Nanobody edits at the interface with CsgE

The target is the curli production assembly/transport protein CsgE from Salinibacter ruber.

Target sequence: MKKGISVAGLIIDRTHSVIGRDFQDAFNDHWTEPEGVSSFTIRIDEQPLPQFGSKIQVSVEGTTLFQAQLRPEYQRIRKAARQAAARTRYYLQEFYEPREVY

Starting nanobody, numbered sequentially along the chain: DVQLVESGGGVVQPGGSLRLSCVASGYSVKNLPMGWYRQAPGKEREKVAHIPPGGKAIYADSAKGRFTISRDESKNTVYLQMNSLRPEDTAAYYCRAFSVSIFENYWGQGTLVTVSS

Here is the predicted structure of the unmutated complex.
């Protein structure tokens, strides 16, 4: 069956501040599913850094693909999220083999 | 400055085995996605196998069940064990490493595998 039940990927969001929420929203806005890859898990983690913003980390199965210290500056957050999405897509497409889906 | 050197290629009869080695210098193989690719004459380079830093090997359909990729951190080396070789496995085999930190690819010079009766 060419169109069985398919889960292309999963994004686990562990953000909890305005910085993290804006990052997650922008990441999702720029996210394009990688071709020929499914059943991947992306983790977006936030570590608050009082007076310095937050450290945002994007990873796939324990591999950190992007990290940055961000302040609540919307345009910089969106730019970081775009880069993170592009890096994550490239990594999945190049180094993450398709898994069988039902 | 990462350098990759492949070895272990040669001529083998169908059904035979070969073990390719990729020795890395300038960086630890422990922390890099590593893989093997091949290019047959007149064809495009194709992925054969790769092993992410977590150690979970992934194989192309053509290699599954016959080839095994592995990592030996003490020798800074990644291997490709090739069993039950077929004439269609004839190709130049290349080692690839990817630096996630600077987002750069590294390639070896290749080692030739010929499977012929």
């Amino acid at each position: 069956m060419k169109k069985g039940i398919s889960v292309a990927g999963l994004i686990i969001d562990r953000t909890h501040s305005v910085i993290g929420r804006d990052f997650q929203d922008a990441f999702n806005d720029h996210w394009t599913e990688p071709e020929g890859v499914s059943s991947f898990t992306i983790r977006i983690d936030e570590q608050p850094l009082p007076q310095f913003g937050s450290k945002i980390q994007v990873s796939v199965e324990g591999t950190t693909l992007f990290q940055a210290q961000l302040r609540p500056e919307y345009q910089r957050i969106r730019k970081a999220a775009r880069q993170a999405a592009a890096r994550t897509r490239y990594y999945l497409q190049e180094f993450y083999e398709p898994r069988e889906v039902y | 400055d990462v350098q990759l050197v492949e070895s272990g290629g040669g001529v083998v009869q169908p059904g035979g085995s070969l073990r390719l080695s990729c020795v890395a210098s300038g960086y630890s193989v422990k922390n890099l996605p590593m893989g093997w690719y091949r290019q047959a004459p007149g064809k495009e380079r194709e992925k054969v196998a790769h092993i992410p830093p977590g150690g979970k090997a992934i194989y192309a359909d053509s290699a599954k069940g016959r080839f095994t990729i592995s990592r030996d951190e003490s020798k800074n080396t990644v291997y490709l064990q090739m069993n039950s070789l077929r004439p269609e496995d004839t190709a130049a085999y290349y080692c690839r490493a990817f630096s996630v930190s600077i987002f750069e690819n590294y390639w070896g010079q290749g080692t030739l595998v010929t499977v012929s009766s």

All structures and outcomes here are computed, and none has been confirmed by experiment.

Step 1. I58N+F103M edits the starting nanobody, the first parent sequence. Its I58, in CDR2, packs against target E97, and F103, in CDR3, against target R87 and Y90. The variant is predicted to lose affinity. It cannot be placed reliably on the target, so its contacts are unknown. Losing the aromatic ring at 103 or the nonpolar side chain at 58 could be responsible.

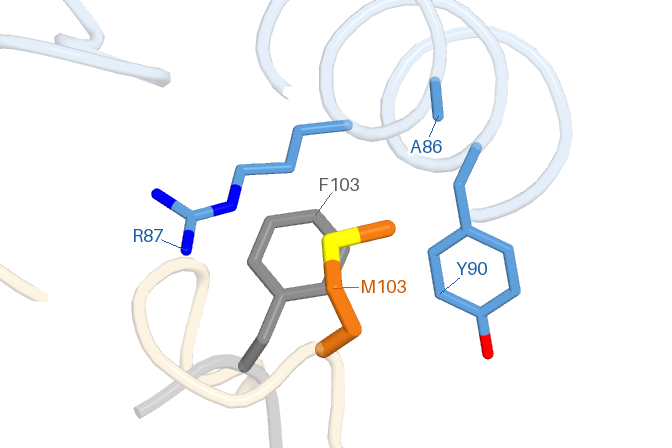
F103M beside target A86, R87 and Y90, with the old side chain gray, the new one orange and target residues blue. In every panel, a dashed line is a polar contact in that particular model; the discussion ignores those that don't recur across predictions.

Step 2. I58V+F103L alters the same contacts with target E97, R87 and Y90 while keeping both positions hydrophobic. The pair is a predicted loss for binding. Its placement is uncertain, but the result suggests that hydrophobicity alone is insufficient and that size or shape matters at one or both sites.

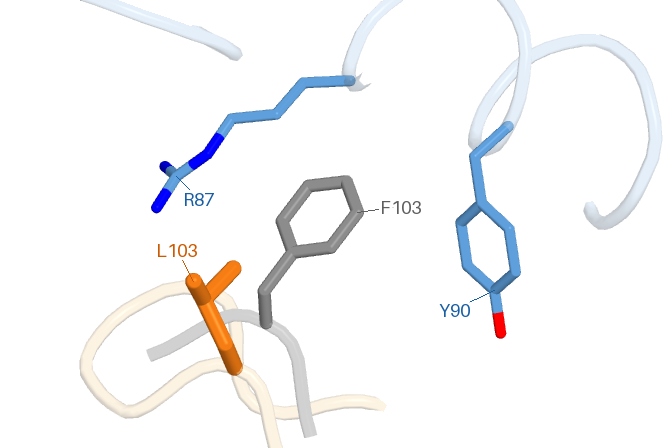
F103L near target R87 and Y90, with the variant overlaid on the parent's pose.

Step 3. R96A+F103Y adds a hydroxyl to the ring at 103 and truncates CDR3 residue R96, which forms a salt bridge with target E94 and lies against F95. The modelled hold on the target is looser than the parent's. No dependable binding geometry emerges. Alanine cannot form the salt bridge, a plausible cost that could mask any effect of the tyrosine.

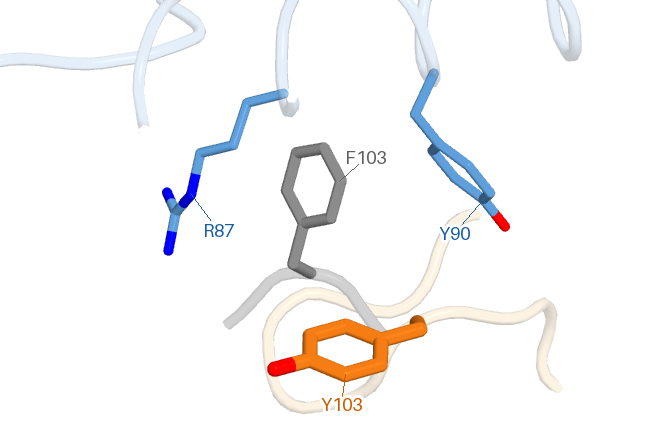
F103Y near target R87 and Y90, with the variant overlaid on the parent's pose.

Step 4. F103L+N105D changes two CDR3 residues that meet target Y90, F103 by packing and N105 by a hydrogen bond. The variant is expected to lose affinity, and its position on the target is unresolved. Leucine lacks the flat ring and aspartate the amide donor, so either may disturb the contact with Y90.

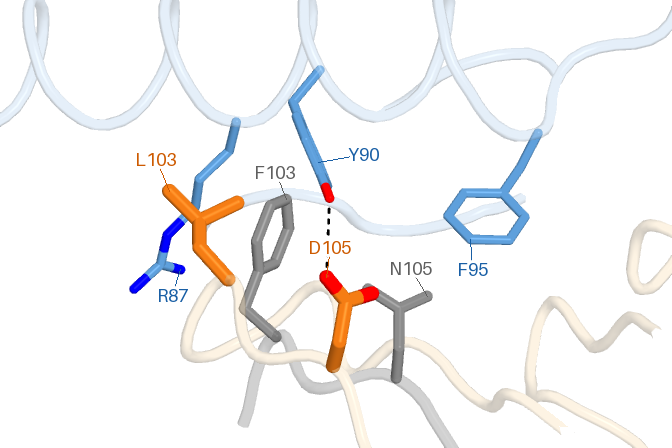
F103L+N105D with target R87, Y90 and F95.

Step 5. I58A+F98Y shortens the side chain next to target E97 and adds a hydroxyl to CDR3 residue F98, which rests against target Y90 and F95. This is a computed loss for binding, with no trustworthy pose. Reduced packing at 58 or a poorly accommodated hydroxyl at 98 might explain it.

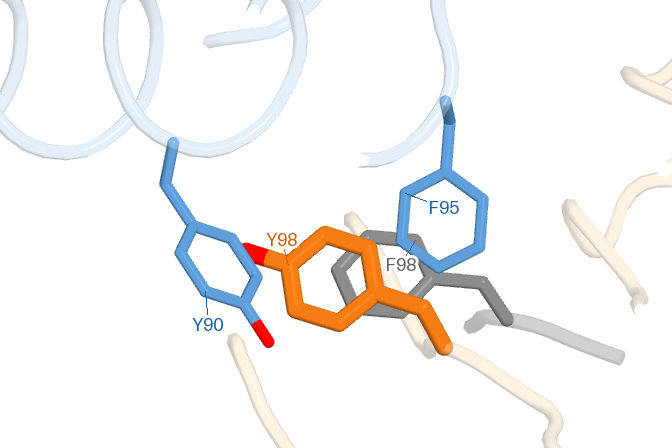
F98Y with target Y90 and F95.

Step 6. P33V+F98S replaces CDR1 residue P33, which contacts target F95, and removes the F98 ring from Y90 and F95. The predicted hold stays about as it was, and the parent sequence is retained. In a shifted pose, V33 reaches target Y91 as well as F95, while S98 hydrogen-bonds to Y90 and still touches F95. Binder K47 and H50 switch hydrogen-bond partners, and I58 leaves E97. The gains and losses appear to balance.

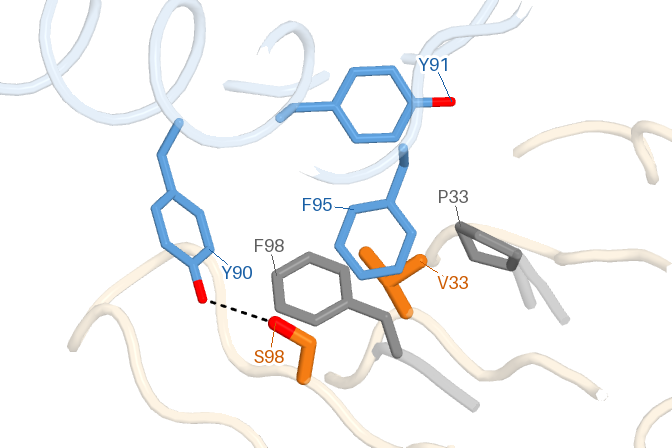
P33V+F98S with target Y90, Y91 and F95.

Step 7. G54S+K56R changes two CDR2 residues that make no persistent contact with the target. The variant is predicted to gain affinity and becomes the parent sequence. S54 still has no stable partner, and R56 only grazes target E97. These contacts do not explain the gain, although serine may stiffen the loop and arginine may suit the nearby negative charge.

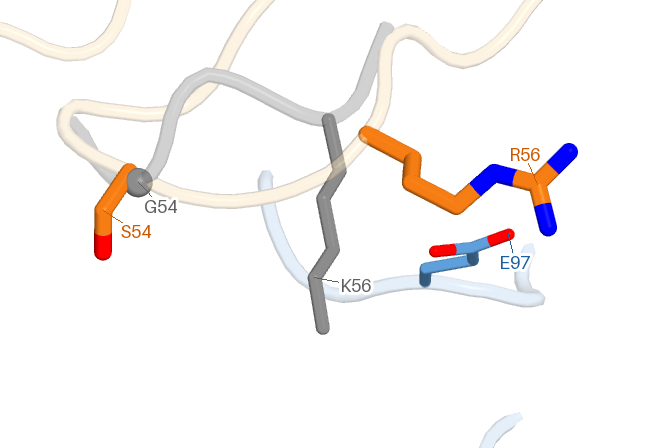
G54S+K56R near target E97, with the old binder overlaid on the new pose.

Step 8. R96K+F98Y edits two neighbors of target F95. In this parent, R96 hydrogen-bonds to target Y90 besides pairing with E94, and F98 also lies against Y90. The pair is a large predicted loss for binding and yields no reliable complex. Lysine keeps the charge but lacks arginine's flat, multiply donating tip, and the added hydroxyl may also interfere.

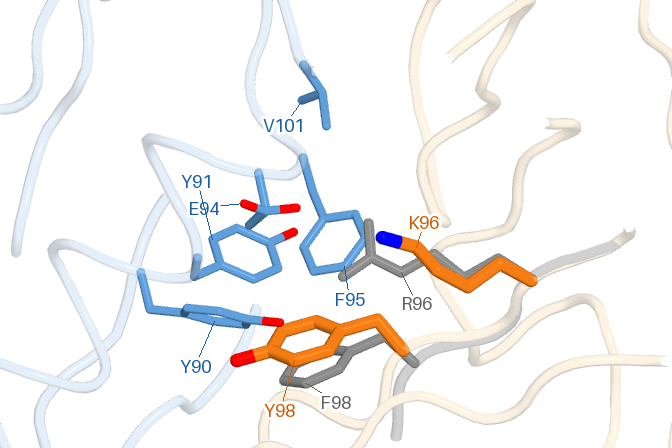
R96K+F98Y near target Y90, Y91, E94 and F95, with the variant overlaid on the parent's pose.

Step 9. S101L+F103M enlarges CDR3 residue S101, which has no consistent target contact, and removes the ring that meets target R87 and Y90. The computed hold is much looser, and the binder's placement is unclear. Methionine at 103 again accompanies a loss, though leucine could also disturb the loop.

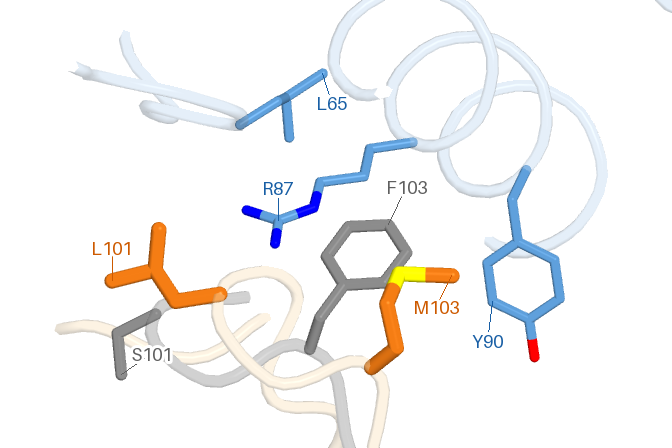
S101L+F103M with target L65, R87 and Y90.

Step 10. R96K+F98I returns to the binder residues that engage target Y90, E94 and F95. The variant is expected to lose affinity. K96 keeps the salt bridge and hydrogen-bonds to the E94 backbone, while I98 touches Y91 and F95. The pose moves, bringing CDR2 against target G62 and T63 but separating binder I58 from E97 and V100 from T63. Neither edited residue now reaches Y90, which may contribute to the loss.

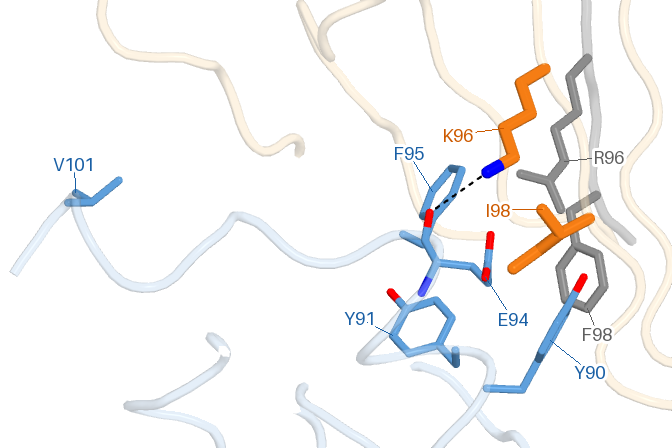
R96K+F98I with target Y90, Y91, E94 and F95.

Step 11. R96K+F98P pairs the same lysine with proline in place of the ring against target Y90 and F95. This is a large modelled loss for binding, without a credible pose. Proline may distort the CDR3 backbone. Lysine at 96 is common to steps 8, 10 and 11, but its own effect is not isolated.

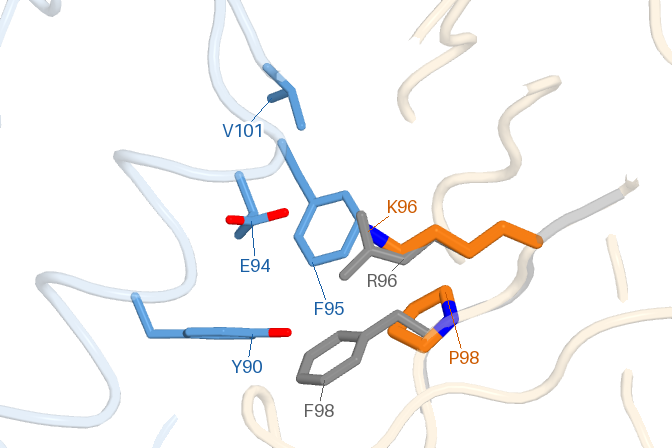
R96K+F98P near target Y90, E94 and F95, with the variant overlaid on the parent's pose.

Step 12. P33V+F103Y changes the CDR1 contact with target F95 and the CDR3 contact with R87 and Y90. The predicted hold is tighter, and both edits enter the parent sequence. V33 stays on F95, while Y103 keeps the ring's packing and adds hydrogen bonds to the backbone of target L65 and R87. As the pose shifts, binder P53 meets T63, R56 pairs with E61 and hydrogen-bonds to the E97 backbone, and V100 leaves L65. The hydroxyl plausibly helps, but credit cannot be divided between the edits. The contrast with step 3 suggests that removing R96 was costly there.

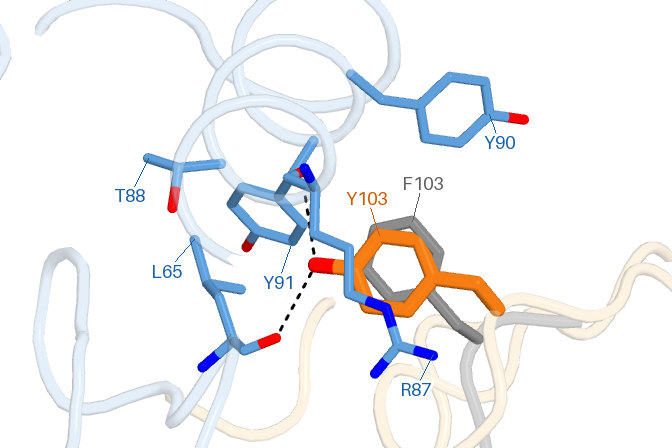
F103Y with target L65, R87, T88, Y90 and Y91.

Step 13. S54R+F98N replaces S54, whose backbone now hydrogen-bonds to target T63, and the ring resting on Y90 and F95. The variant is predicted to lose much affinity and has no well-defined position. Arginine may crowd the target strand around T63. Asparagine gives up aromatic packing, although step 6 shows that a small polar residue at 98 can be tolerated in another context.

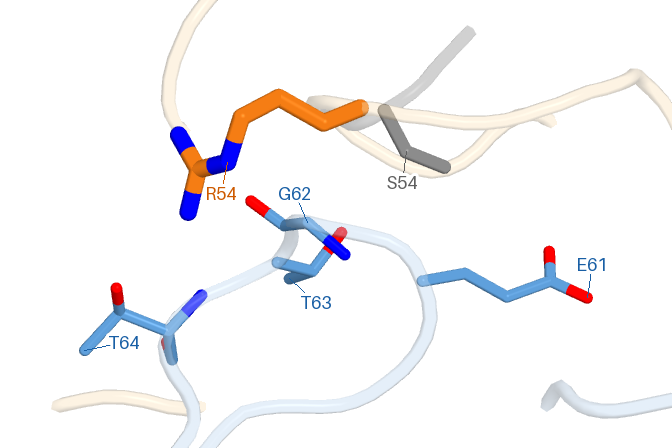
S54R near target E61, G62, T63 and T64, with the variant overlaid on the parent's pose.

Step 14. S54T+Y103R adds a methyl group beside target T63 and replaces the tyrosine that contacts L65, R87 and Y90. The pair is a large computed loss for binding, and its geometry remains uncertain. Arginine at 103 would put a positive charge near target R87, possibly causing repulsion, and threonine may strain CDR2.

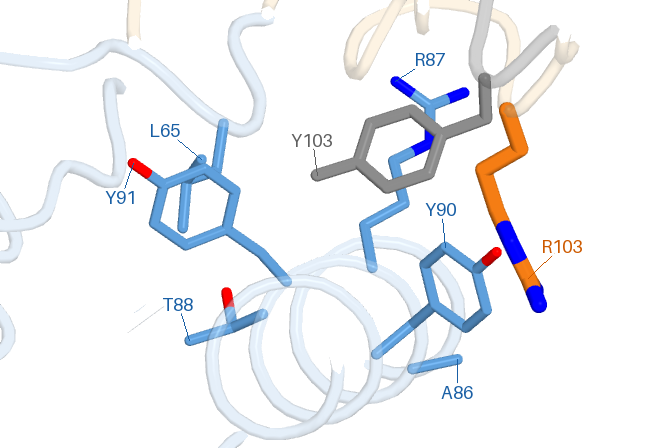
Y103R with target L65, R87, Y90 and Y91.

Step 15. V100P alters a single CDR3 residue that sits against target T63 and Y91. The modelled hold is essentially unchanged, so the parent sequence keeps valine. P100 touches T63 and L65 instead, and two hydrogen bonds disappear, from the binder's S101 backbone to R87 and from Y103 to the L65 backbone. The site seems to accept either compact nonpolar residue, and those two bonds appear dispensable in this variant.

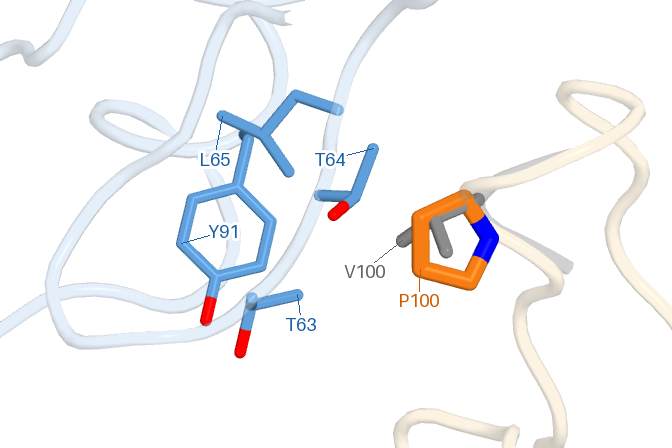
V100P with target T63, T64, L65 and Y91.

Step 16. P52L replaces a CDR2 proline that only brushes target T63 and Y91. The variant is predicted to gain affinity and becomes the parent sequence. L52 packs against target Y96. Binder R56 adds a hydrogen bond to Y96, exchanges its bond to the E97 backbone for a salt bridge, and moves away from the like-charged target R99. Binder R96 also packs against E94. This single edit earns the credit, probably through both nonpolar contact and better placement of R56.

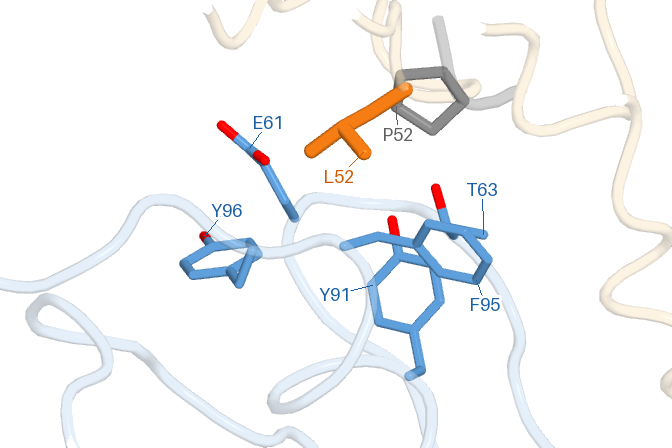
P52L with target E61, T63, Y91, F95 and Y96.

Step 17. H50D+R96N replaces two residues that lie against target F95, H50 in CDR2 and R96, which also pairs with E94. This is a large predicted loss for binding, and no pose can be assigned with confidence. The edits remove a positive charge and add a negative one facing an acidic stretch of the target, which is likely unfavorable, and both shorten side chains covering F95.

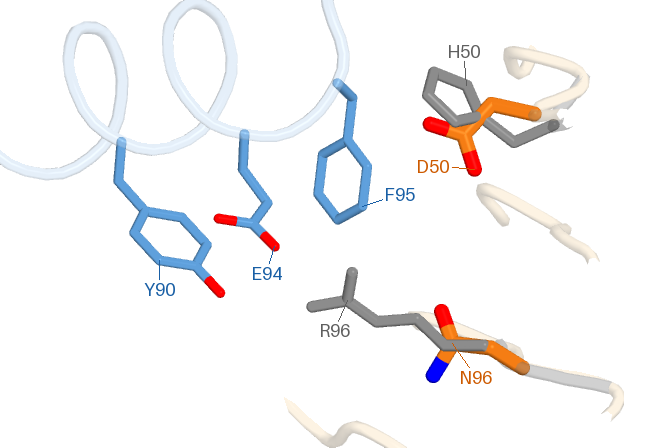
H50D+R96N near target Y90, E94 and F95, with the variant overlaid on the parent's pose.

The best design is that of step 16, carrying P33V+P52L+G54S+K56R+F103Y. Its predicted binding is far better than that of the starting nanobody, with moderate confidence in the interface.

Final sequence: DVQLVESGGGVVQPGGSLRLSCVASGYSVKNLVMGWYRQAPGKEREKVAHILPSGRAIYADSAKGRFTISRDESKNTVYLQMNSLRPEDTAAYYCRAFSVSIYENYWGQGTLVTVSS

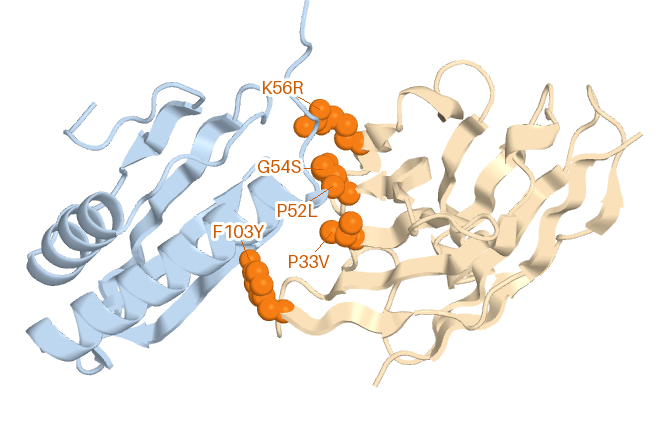
The final complex, with the target pale blue, the binder pale orange and side chains that differ from the start as orange spheres.

The predictions favor a binder that covers the aromatic residues of the target helix, Y90, Y91 and F95, with nonpolar or flat side chains. Binder V33, H50, R96 and F98 converge on F95, and a compact residue at 100, valine or proline, bridges to the strand at T63 and L65. Position 103 does best with tyrosine, whose ring meets R87 and Y90 and whose hydroxyl can reach the target backbone. Leucine at 52 extends the packing to target Y96.

Around this patch, the predictions favor positive charge: arginine at 96 for target E94, and arginine at 56 for E61 and E97. Framework K47 hydrogen-bonds to the E94 backbone, a small polar serine at 54 bonds to E61, and I58 rests on E97.

The changes to avoid are replacing R96, even with lysine, placing a nonaromatic residue at 103, shrinking I58, enlarging S54 and adding negative charge at 50. Phenylalanine is the safest choice at 98, where only serine, together with V33, leaves predicted binding intact. These cautions all come from paired edits, so the cost of each alone remains an inference.